Substitutions in a nanobody against a Rhodobacterales nucleoside triphosphate pyrophosphohydrolase

Target sequence: MTTAQMTFNGAKLALFVGRRLLVIERDDFAHIPYPGHWDFPGGGREGQETPEACALRETREEVGLEVDVSAITWRQSYERRNGRVWFFAAHLPAQRERDIVLGDEGQGWALVTPQWYLDHPLAVPHFADYLRQYLAHADGHAGPKRICR

Starting nanobody: EVQLQASGGGFVQPGGSLRLSCAASGYTSGFKLFGWFRQAPGKEREFVSAINTGTLGATYYADSVKGRFTISRDNSKNTVYLQMNSLRAEDTATYYCAPRERGRDIFNADGYEYWGQGTQVTVSS

Modelled complex:
Amino acid sequence: MTTAQMTFNGAKLALFVGRRLLVIERDDFAHIPYPGHWDFPGGGREGQETPEACALRETREEVGLEVDVSAITWRQSYERRNGRVWFFAAHLPAQRERDIVLGDEGQGWALVTPQWYLDHPLAVPHFADYLRQYLAHADGHAGPKRICR
Amino acid sequence: EVQLQASGGGFVQPGGSLRLSCAASGYTSGFKLFGWFRQAPGKEREFVSAINTGTLGATYYADSVKGRFTISRDNSKNTVYLQMNSLRAEDTATYYCAPRERGRDIFNADGYEYWGQGTQVTVSS
């Protein structure tokens, strides 16, 4: 029995580039969920991929960043009305900012402090909750790795 | 060809108000966001405010101006406004408006390719 065999609908990645969080501005169409909100890289499962492979594939497609699975520092799943979703955190060196290229979806991207996301009225509410859980975990287990500002 | 005309600058005492306008002409239908940046002598352009062109019309503000500046738009005139209240000496700068194409970092001047002429704002007692 492995986590790779679990059924899941999708995966998201809280991706830090240096000390800043990479977020994607959703398209602002009135008919879609969370129009114009700030989202994390990620999306729905394709084929039989693992949750990690899903999050990393979507990250490459959406923001052009190749992220090795070894960069993932936190793994959590949540049961949603439409199925299980995974939420990961990963950290890249600050110079990887130069590699960011927005893909076919979304209006743009930004590098922000975690607190900016948590305070923003257009943050996706449940992703803000998941981010808070990661930050609380990281603070408790890795004092020098505190994510502030 | 896109043309951007920023106007409304001037001299004002501390605590005063000014309203900047940015009128866009030419082909503008592809731009998703308009931003205001400012540049004081010897400094880099810094983000001030931005507004999306979409249904929600989301607005963004630099911390240094939040609560004092208000961005708005009139899509029928292709015009963006920046109402600046409670002005301070440190707000003295040339103010530029710029549209952003899809995909660029909205808070960084490097994400903007088209810049019009700026309008000077001078706040002094």
């Amino acid at each position: 029995m492995t986590t790779a065999q679990m059924t899941f609908n999708g995966a998201k990645l809280a991706l830090f580039v240096g000390r800043r969080l990479l977020v994607i501005e959703r398209d602002d169409f009135a008919h879609i969920p969370y129009p114009g909100h700030w989202d994390f890289p990620g999306g729905g499962r394709e084929g039989q991929e693992t949750p990690e492979a899903c999050a990393l594939r979507e990250t490459r497609e959406e923001v052009g960043l190749e992220v090795d699975v070894s960069a993932i520092t936190w793994r959590q799943s949540y049961e949603r009305r439409n199925g299980r979703v995974w939420f990961f955190a990963a950290h890249l060196p600050a110079q990887r900012e130069r590699d960011i290229v927005l893909g076919d979806e979304g209006q743009g991207w930004a590098l922000v402090t975690p607190q900016w996301y948590l305070d923003h009225p257009l943050a996706v509410p449940h992703f803000a909750d998941y981010l808070r859980q990661y930050l609380a975990h990281a603070d408790g287990h890795a004092g020098p790795k505190r994510i502030c500002r | 060809e896109v043309q951007l005309q920023a106007s409304g600058g001037g001299f004002v005492q501390p605590g005063g108000s000014l309203r900047l306008s940015c009128a866009a002409s030419g082909y503008t239908s592809g731009f998703k966001l308009f931003g205001w940046f400012r540049q004081a002598p010897g400094k880099e352009r810094e983000f001030v405010s931005a507004i999306n062109t979409g249904t929600l019309g989301a607005t963004y503000y630099a911390d240094s101006v939040k609560g004092r500046f208000t961005i708005s738009r009139d899509n029928s005139k292709n015009t963006v406004y920046l109402q600046m209240n409670s002005l301070r000496a440190e707000d003295t700068a040339t103010y530029y408006c710029a549209p952003r194409e899809r995909g660029r970092d909205i808070f960084n001047a490097d994400g903007y390719e088209y810049w019009g002429q700026g309008t000077q704002v001078t706040v002094s007692s």

The site on the target combines strand residues, including Glu25, Trp38 and Gln107 to Ala110, with loop residues such as Asp28, Pro35 and Leu102 to Gly106. Glu97 and Trp116 sit in helices. Numbering is sequential along each chain, with no antibody scheme. All structures and binding effects here are computed, not measured. Each round modifies the best design so far, called the parent.

Round 1 tries L56H in CDR2, where the binder's Leu56 rests against target Asp28 and hydrogen-bonds to it through the backbone. The substitution weakens predicted affinity. The variant has no reliable placement, so any explanation is a guess, but a polar ring may fit here less well than leucine.

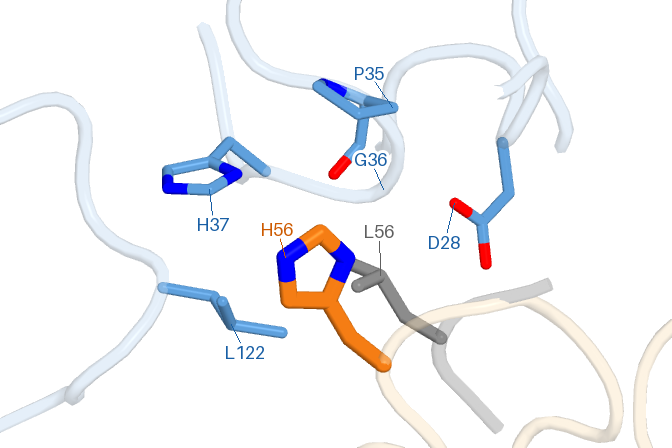
L56H beside target Asp28, Pro35 and Leu122, with the old side chain gray, the new one orange and target residues blue. Throughout, dashed lines are the polar contacts of just the one model drawn; the text goes by what most predictions agree on, which may be fewer bonds.

Round 2 pairs N52H and T55S in CDR2. Asn52 hydrogen-bonds to target Glu25, and the Thr55 backbone to target Asp28. This binder is predicted to stick about as well as the parent, which stays. Both bonds survive, probably because histidine can also donate a hydrogen bond and serine offers the same backbone.

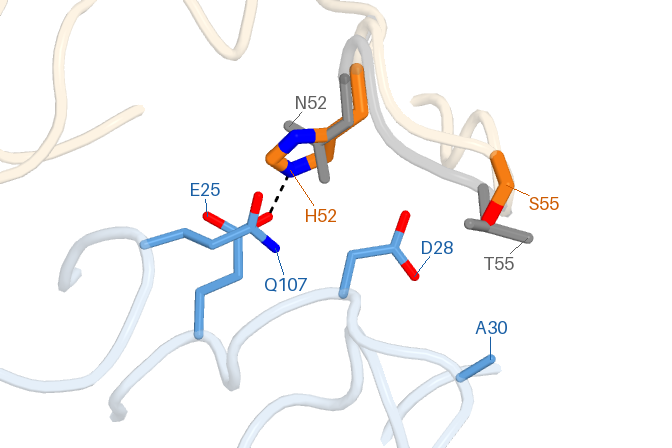
N52H and T55S with target Glu25, Asp28 and Gln107.

Round 3 makes G103S and R104I in CDR3. The binder's Gly103 uses its backbone to bond with target Gln107 and Trp109, while Arg104 only grazes target Gly108 and Trp109. The computed verdict is a large loss, with no dependable pose. A side chain at 103 might crowd the close backbone pairing, though either substitution could be responsible.

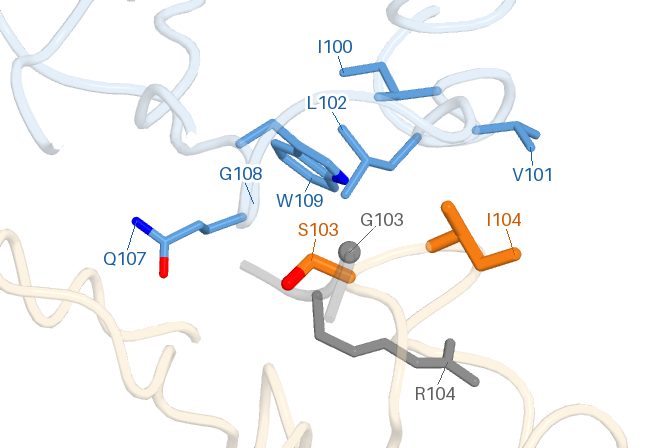
G103S and R104I with target Leu102, Gln107, Gly108 and Trp109.

Round 4 combines L56H, at the contact with target Asp28, with R100K in CDR3. Arg100 forms a salt bridge with target Glu25 and a hydrogen bond to the target's Gln107 backbone. Predicted binding worsens sharply, and the pose is uncertain. L56H alone costs less, suggesting that lysine keeps the charge but cannot replace arginine's reach and multiple donors.

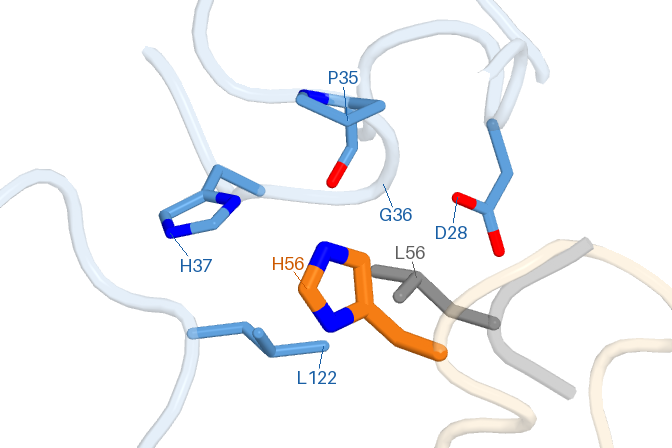
L56H with target Asp28, Pro35, Gly36 and His37.

Round 5 tests A58Y in CDR2, where Ala58 just brushes target Leu122. What this does to modelled binding is weaken it. No trustworthy pose emerges, so contacts cannot explain the result.

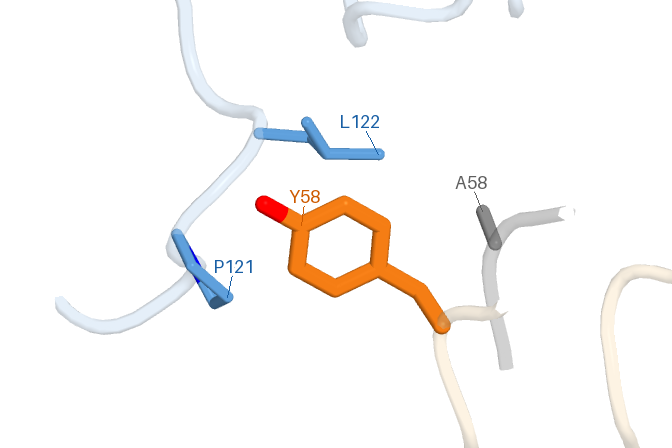
A58Y next to target Pro121 and Leu122.

Round 6 makes N52T and R100Y, replacing two binder residues that bond to target Glu25. The pair greatly weakens predicted affinity and leaves the placement unresolved. Losing the positive charge opposite that carboxylate is a plausible cause, although the shorter threonine may also fail to reach it.

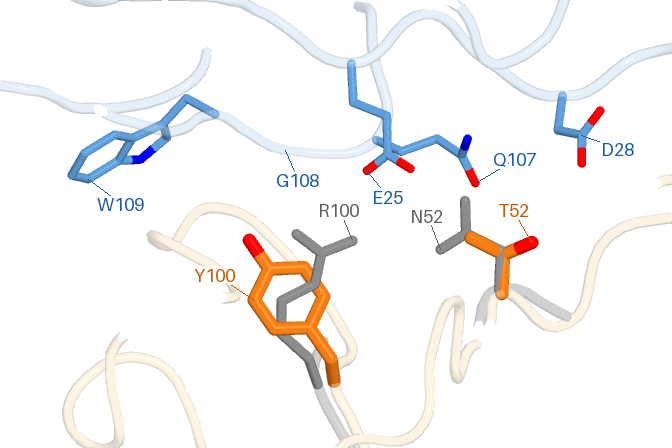
R100Y and N52T laid onto the parent's pose, with target Glu25, Asp28 and Gln107.

Round 7 tries D105N and F107S in CDR3. The binder's Asp105 lies against target Trp109, near the like charge of target Glu97, and Phe107 covers target Ala110, Val112 and Trp116. This binder is expected to stick far worse than the parent, and it has no convincing pose. Serine probably leaves that hydrophobic patch uncovered, but the two effects are not separated.

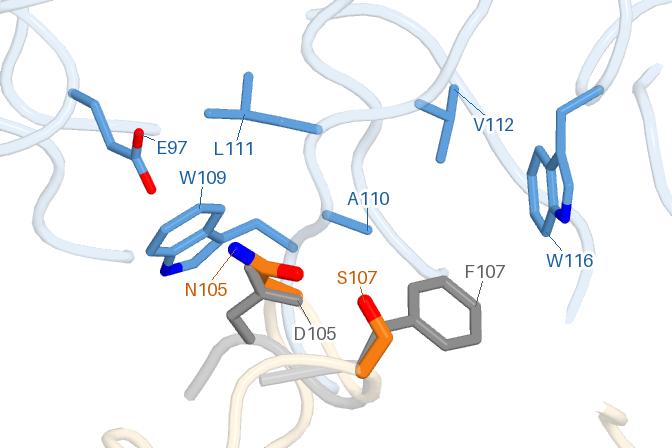
D105N and F107S laid onto the parent's pose, with target Glu97, Trp109, Val112 and Trp116.

Round 8 pairs A58T, at the light contact with target Leu122, with R102P in CDR3. Arg102 lies along the target's loop and hydrogen-bonds to its backbone from Gly103 to Gly106. The predicted verdict is a large loss, and the model cannot place the binder with confidence. Proline cannot donate those bonds, which makes it the likelier culprit.

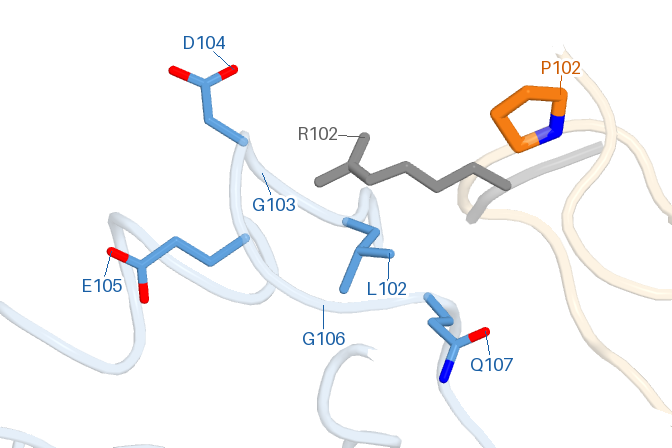
R102P with the target stretch from Leu102 to Gln107.

Round 9 makes R104T alone, at a binder residue that only skims target Gly108 and Trp109. Computed binding worsens, with no settled pose. Such light contacts do not explain the loss, though a beta-branched residue might alter the shape of CDR3.

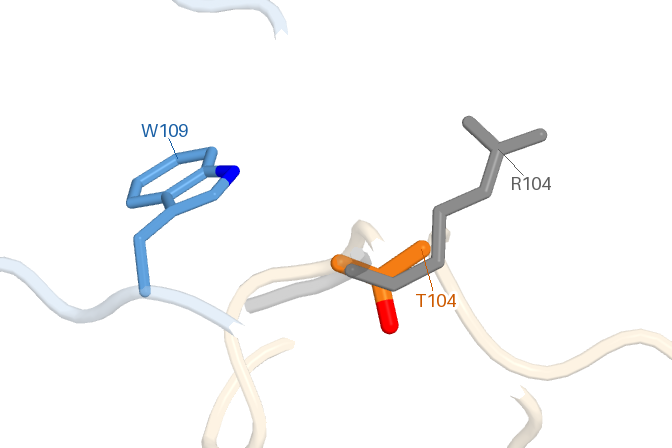
R104T beside target Trp109.

Round 10 combines R102K and I106L in CDR3. Arg102 holds the backbone of the target's loop, and Ile106 sits against target Trp38. Together they weaken predicted binding and leave the pose in doubt. Lysine may bridge fewer backbone carbonyls than arginine, but neither substitution is isolated.

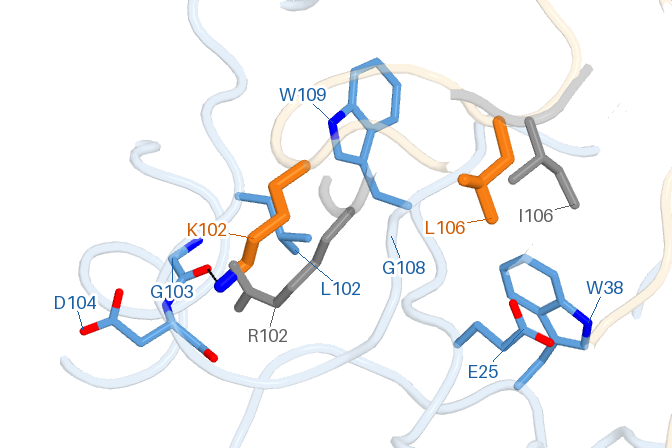
R102K and I106L with target Trp38, Gly103, Asp104 and Trp109.

Round 11 tries A58Y with D105P. Ala58 hardly reaches target Leu122, and the binder's Asp105 touches target Trp109 close to target Glu97. The pair improves predicted affinity and becomes the parent. Tyr58 now rests on target Pro121 and Leu122, while Pro105 keeps the Trp109 contact without a negative charge. The binder's Arg102 gains a salt bridge to target Asp27 but loses contacts with target Leu102 and Gly103, and Asn52 loses its bond to target Glu25. Since A58Y alone fares worse, the gain seems to need proline, perhaps to remove repulsion or stiffen CDR3. Whether tyrosine helps alongside it is untested.

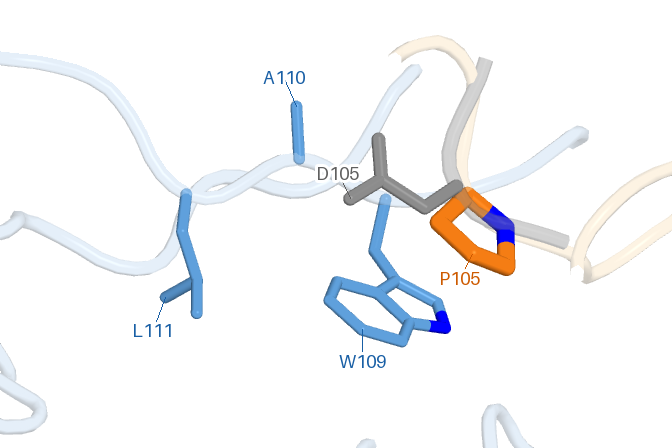
D105P with target Trp109, Ala110 and Leu111.

Round 12 makes G54T in CDR2 and I106L. Gly54 grazes target Asp28, while Ile106 touches target Trp38 and now pairs backbones with target Trp109. This binder is predicted to stick better than the parent and replaces it. Both positions keep their contacts, and the binder's Arg104 gains a backbone bond with target Trp109. Closer pairing with the strand may be the reason, but neither substitution can be credited alone.

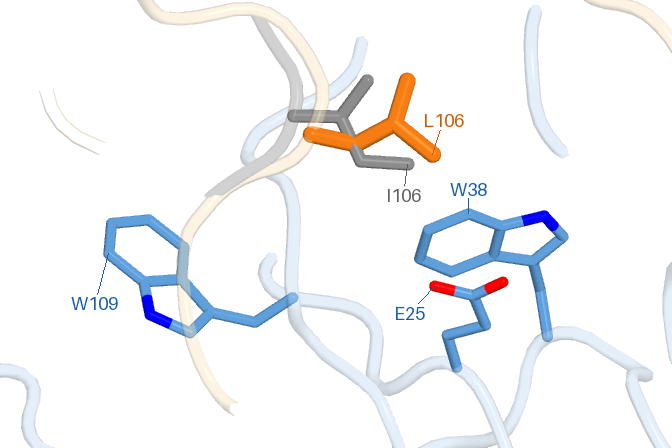
I106L with target Glu25, Trp38 and Trp109.

Round 13 tests L56T. In this parent, Leu56 has only faint contacts with target Asp28, Pro35, Gly36 and Leu122. The computed verdict is roughly neutral, so the parent stays. Thr56 just brushes Asp28, and a loosely engaged leucine presumably has little to lose.

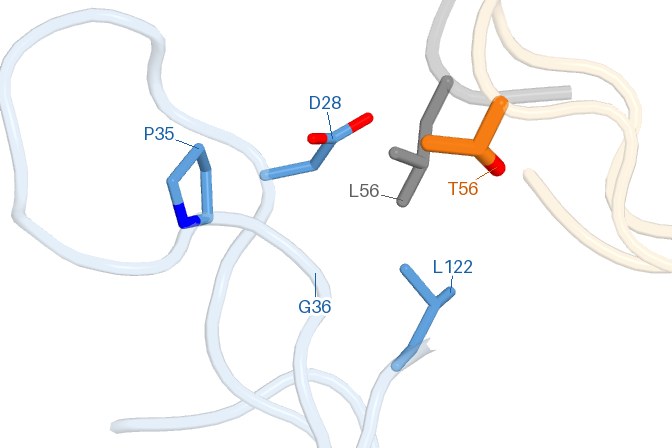
L56T with target Asp28, Pro35, Gly36 and Leu122.

Round 14 tries K32N in CDR1, where Lys32 lies against target Asp28 and forms a salt bridge with it. Predicted binding improves, and the substitution is carried forward. Asn32 hydrogen-bonds to the backbone of target Gln107. In CDR2, Asn52 regains target Glu25, Thr54 settles against target Asp28, and the Leu56 backbone bonds to Asp28 again. Tyr58 loses target Pro121, and framework Tyr60 loses target Trp116. Removing the long lysine may let CDR2 close on Asp28, which could outweigh the lost salt bridge.

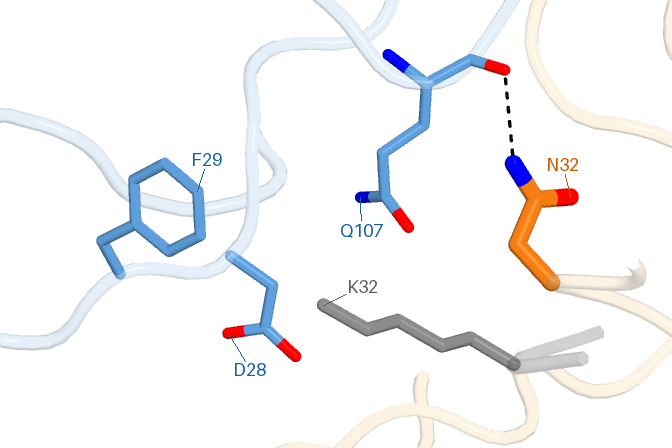
K32N with target Asp28, Phe29 and Gln107.

Round 15 applies L56T to this parent, whose Leu56 sits against target Asp28 and Pro35 and makes the backbone bond to Asp28. What it does to expected binding here is weaken it. Thr56 keeps the Asp28 contacts but loses Pro35. Compared with round 13, this suggests that leucine's length matters once it is seated against that proline.

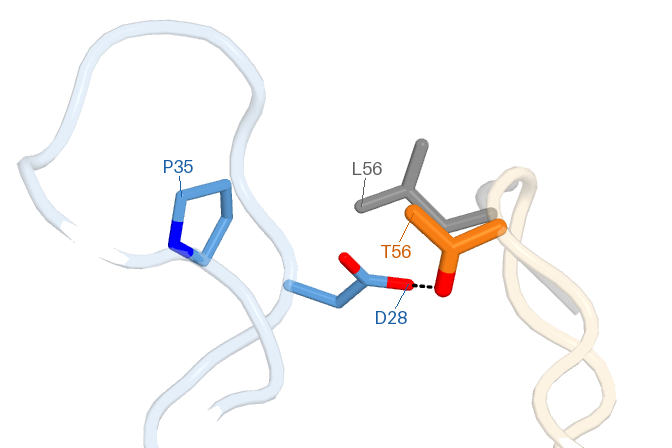
L56T with target Asp28 and Pro35.

Round 16 combines T54G and L56T. Thr54 now both touches and hydrogen-bonds to target Asp28, and Leu56 spans target Asp28 and Pro35. The pair greatly weakens predicted affinity. Gly54 scarcely meets Asp28, and Thr56 touches it without the backbone bond. The binder's Asn52 loses target Glu25 and Tyr58 loses target Gly36, while Thr55 gains a bond to the Asp28 backbone and Asn32 shifts its bond off the Gln107 backbone. The loss exceeds that of L56T alone, so Thr54 probably helps anchor CDR2.

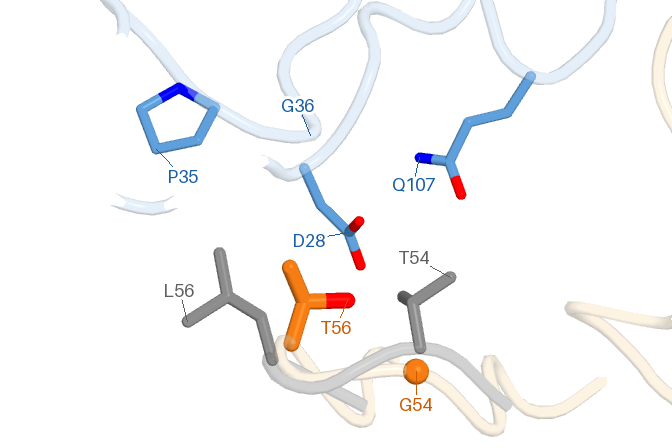
L56T and T54G with target Asp28, Pro35, Gly36 and Gln107.

Round 17 pairs N52R with T54G. Asn52 hydrogen-bonds to target Glu25, and Thr54 to target Asp28. This binder is predicted to stick worse than the parent. Arg52 makes a salt bridge with Glu25 and a hydrogen bond to target Gln107, but Gly54 has no steady contact and the Leu56 backbone lets go of Asp28. The new bonds apparently do not make up for the looser hold there.

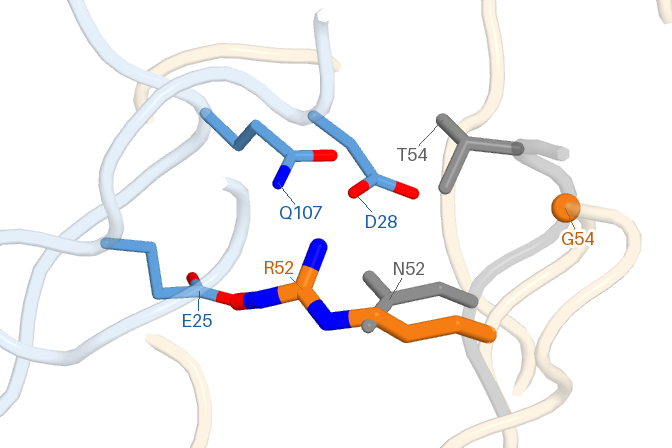
N52R and T54G with target Glu25, Asp28 and Gln107.

Round 18 makes G103E and R104L. The binder's Gly103 backbone bonds with target Gln107 and Trp109, and the Arg104 backbone with Trp109. The computed verdict is a large loss, with no reliable pose. As in round 3, a side chain at 103 may obstruct the pairing, and glutamate also brings charge to an acidic region. Replacing Arg104 could contribute too.

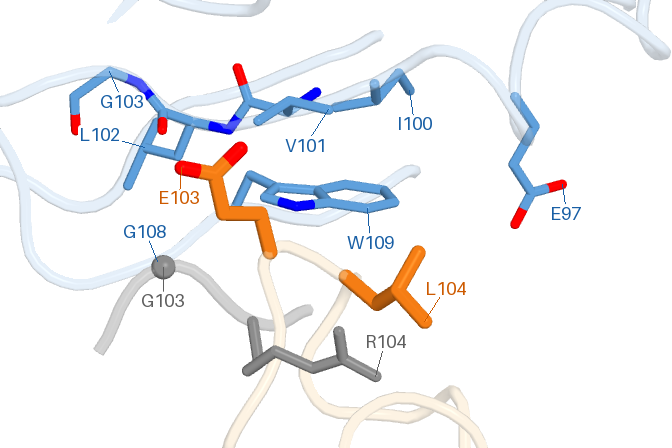
G103E and R104L laid onto the parent's pose, with target Glu97, Leu102, Gly108 and Trp109.

The best design overall comes from round 14 and carries K32N, G54T, A58Y, D105P and I106L. It is predicted to bind far better than the start, with a confidently modelled interface.

Final nanobody: EVQLQASGGGFVQPGGSLRLSCAASGYTSGFNLFGWFRQAPGKEREFVSAINTTTLGYTYYADSVKGRFTISRDNSKNTVYLQMNSLRAEDTATYYCAPRERGRPLFNADGYEYWGQGTQVTVSS

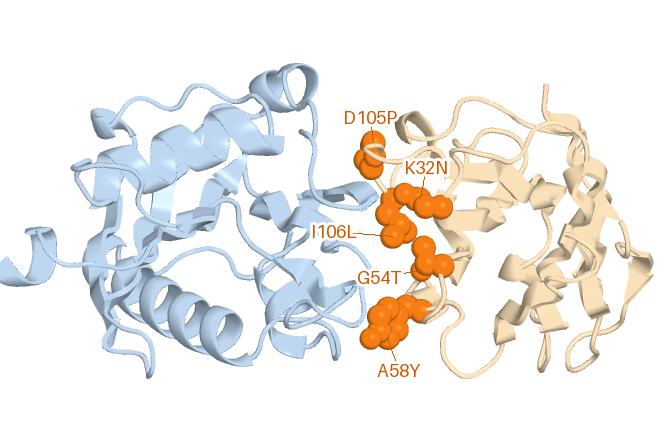
The whole final complex, with the target pale blue, the binder pale orange and side chains that differ from the start as orange spheres.

The predictions favor a CDR3 that pairs its backbone with target Gln107 and Trp109, using glycine at binder position 103 and arginine at 104. They also favor Arg100 opposite target Glu25 and Arg102 against the backbone of the target's loop. Nonpolar side chains follow, with Pro105 on target Trp109, Leu106 on target Trp38, and Phe107 over target Ala110, Val112 and Trp116. Several of these preferences rest on paired substitutions.

Outside CDR3, the favored binder has a short polar residue at 32, a hydrogen-bond donor at 52 for target Glu25, threonine at 54 for target Asp28, and leucine at 56 to reach target Pro35. Tyr58, favored only in combination, contacts target Pro35, Gly36 and Leu122, while Tyr60, never varied, meets target Trp38, His120 and Leu122. The predictions argue against replacing the three interface arginines, adding a side chain at 103, placing an acid near target Glu97, shrinking 107, or loosening CDR2 from target Asp28. An extra salt bridge is no guarantee of better predicted binding.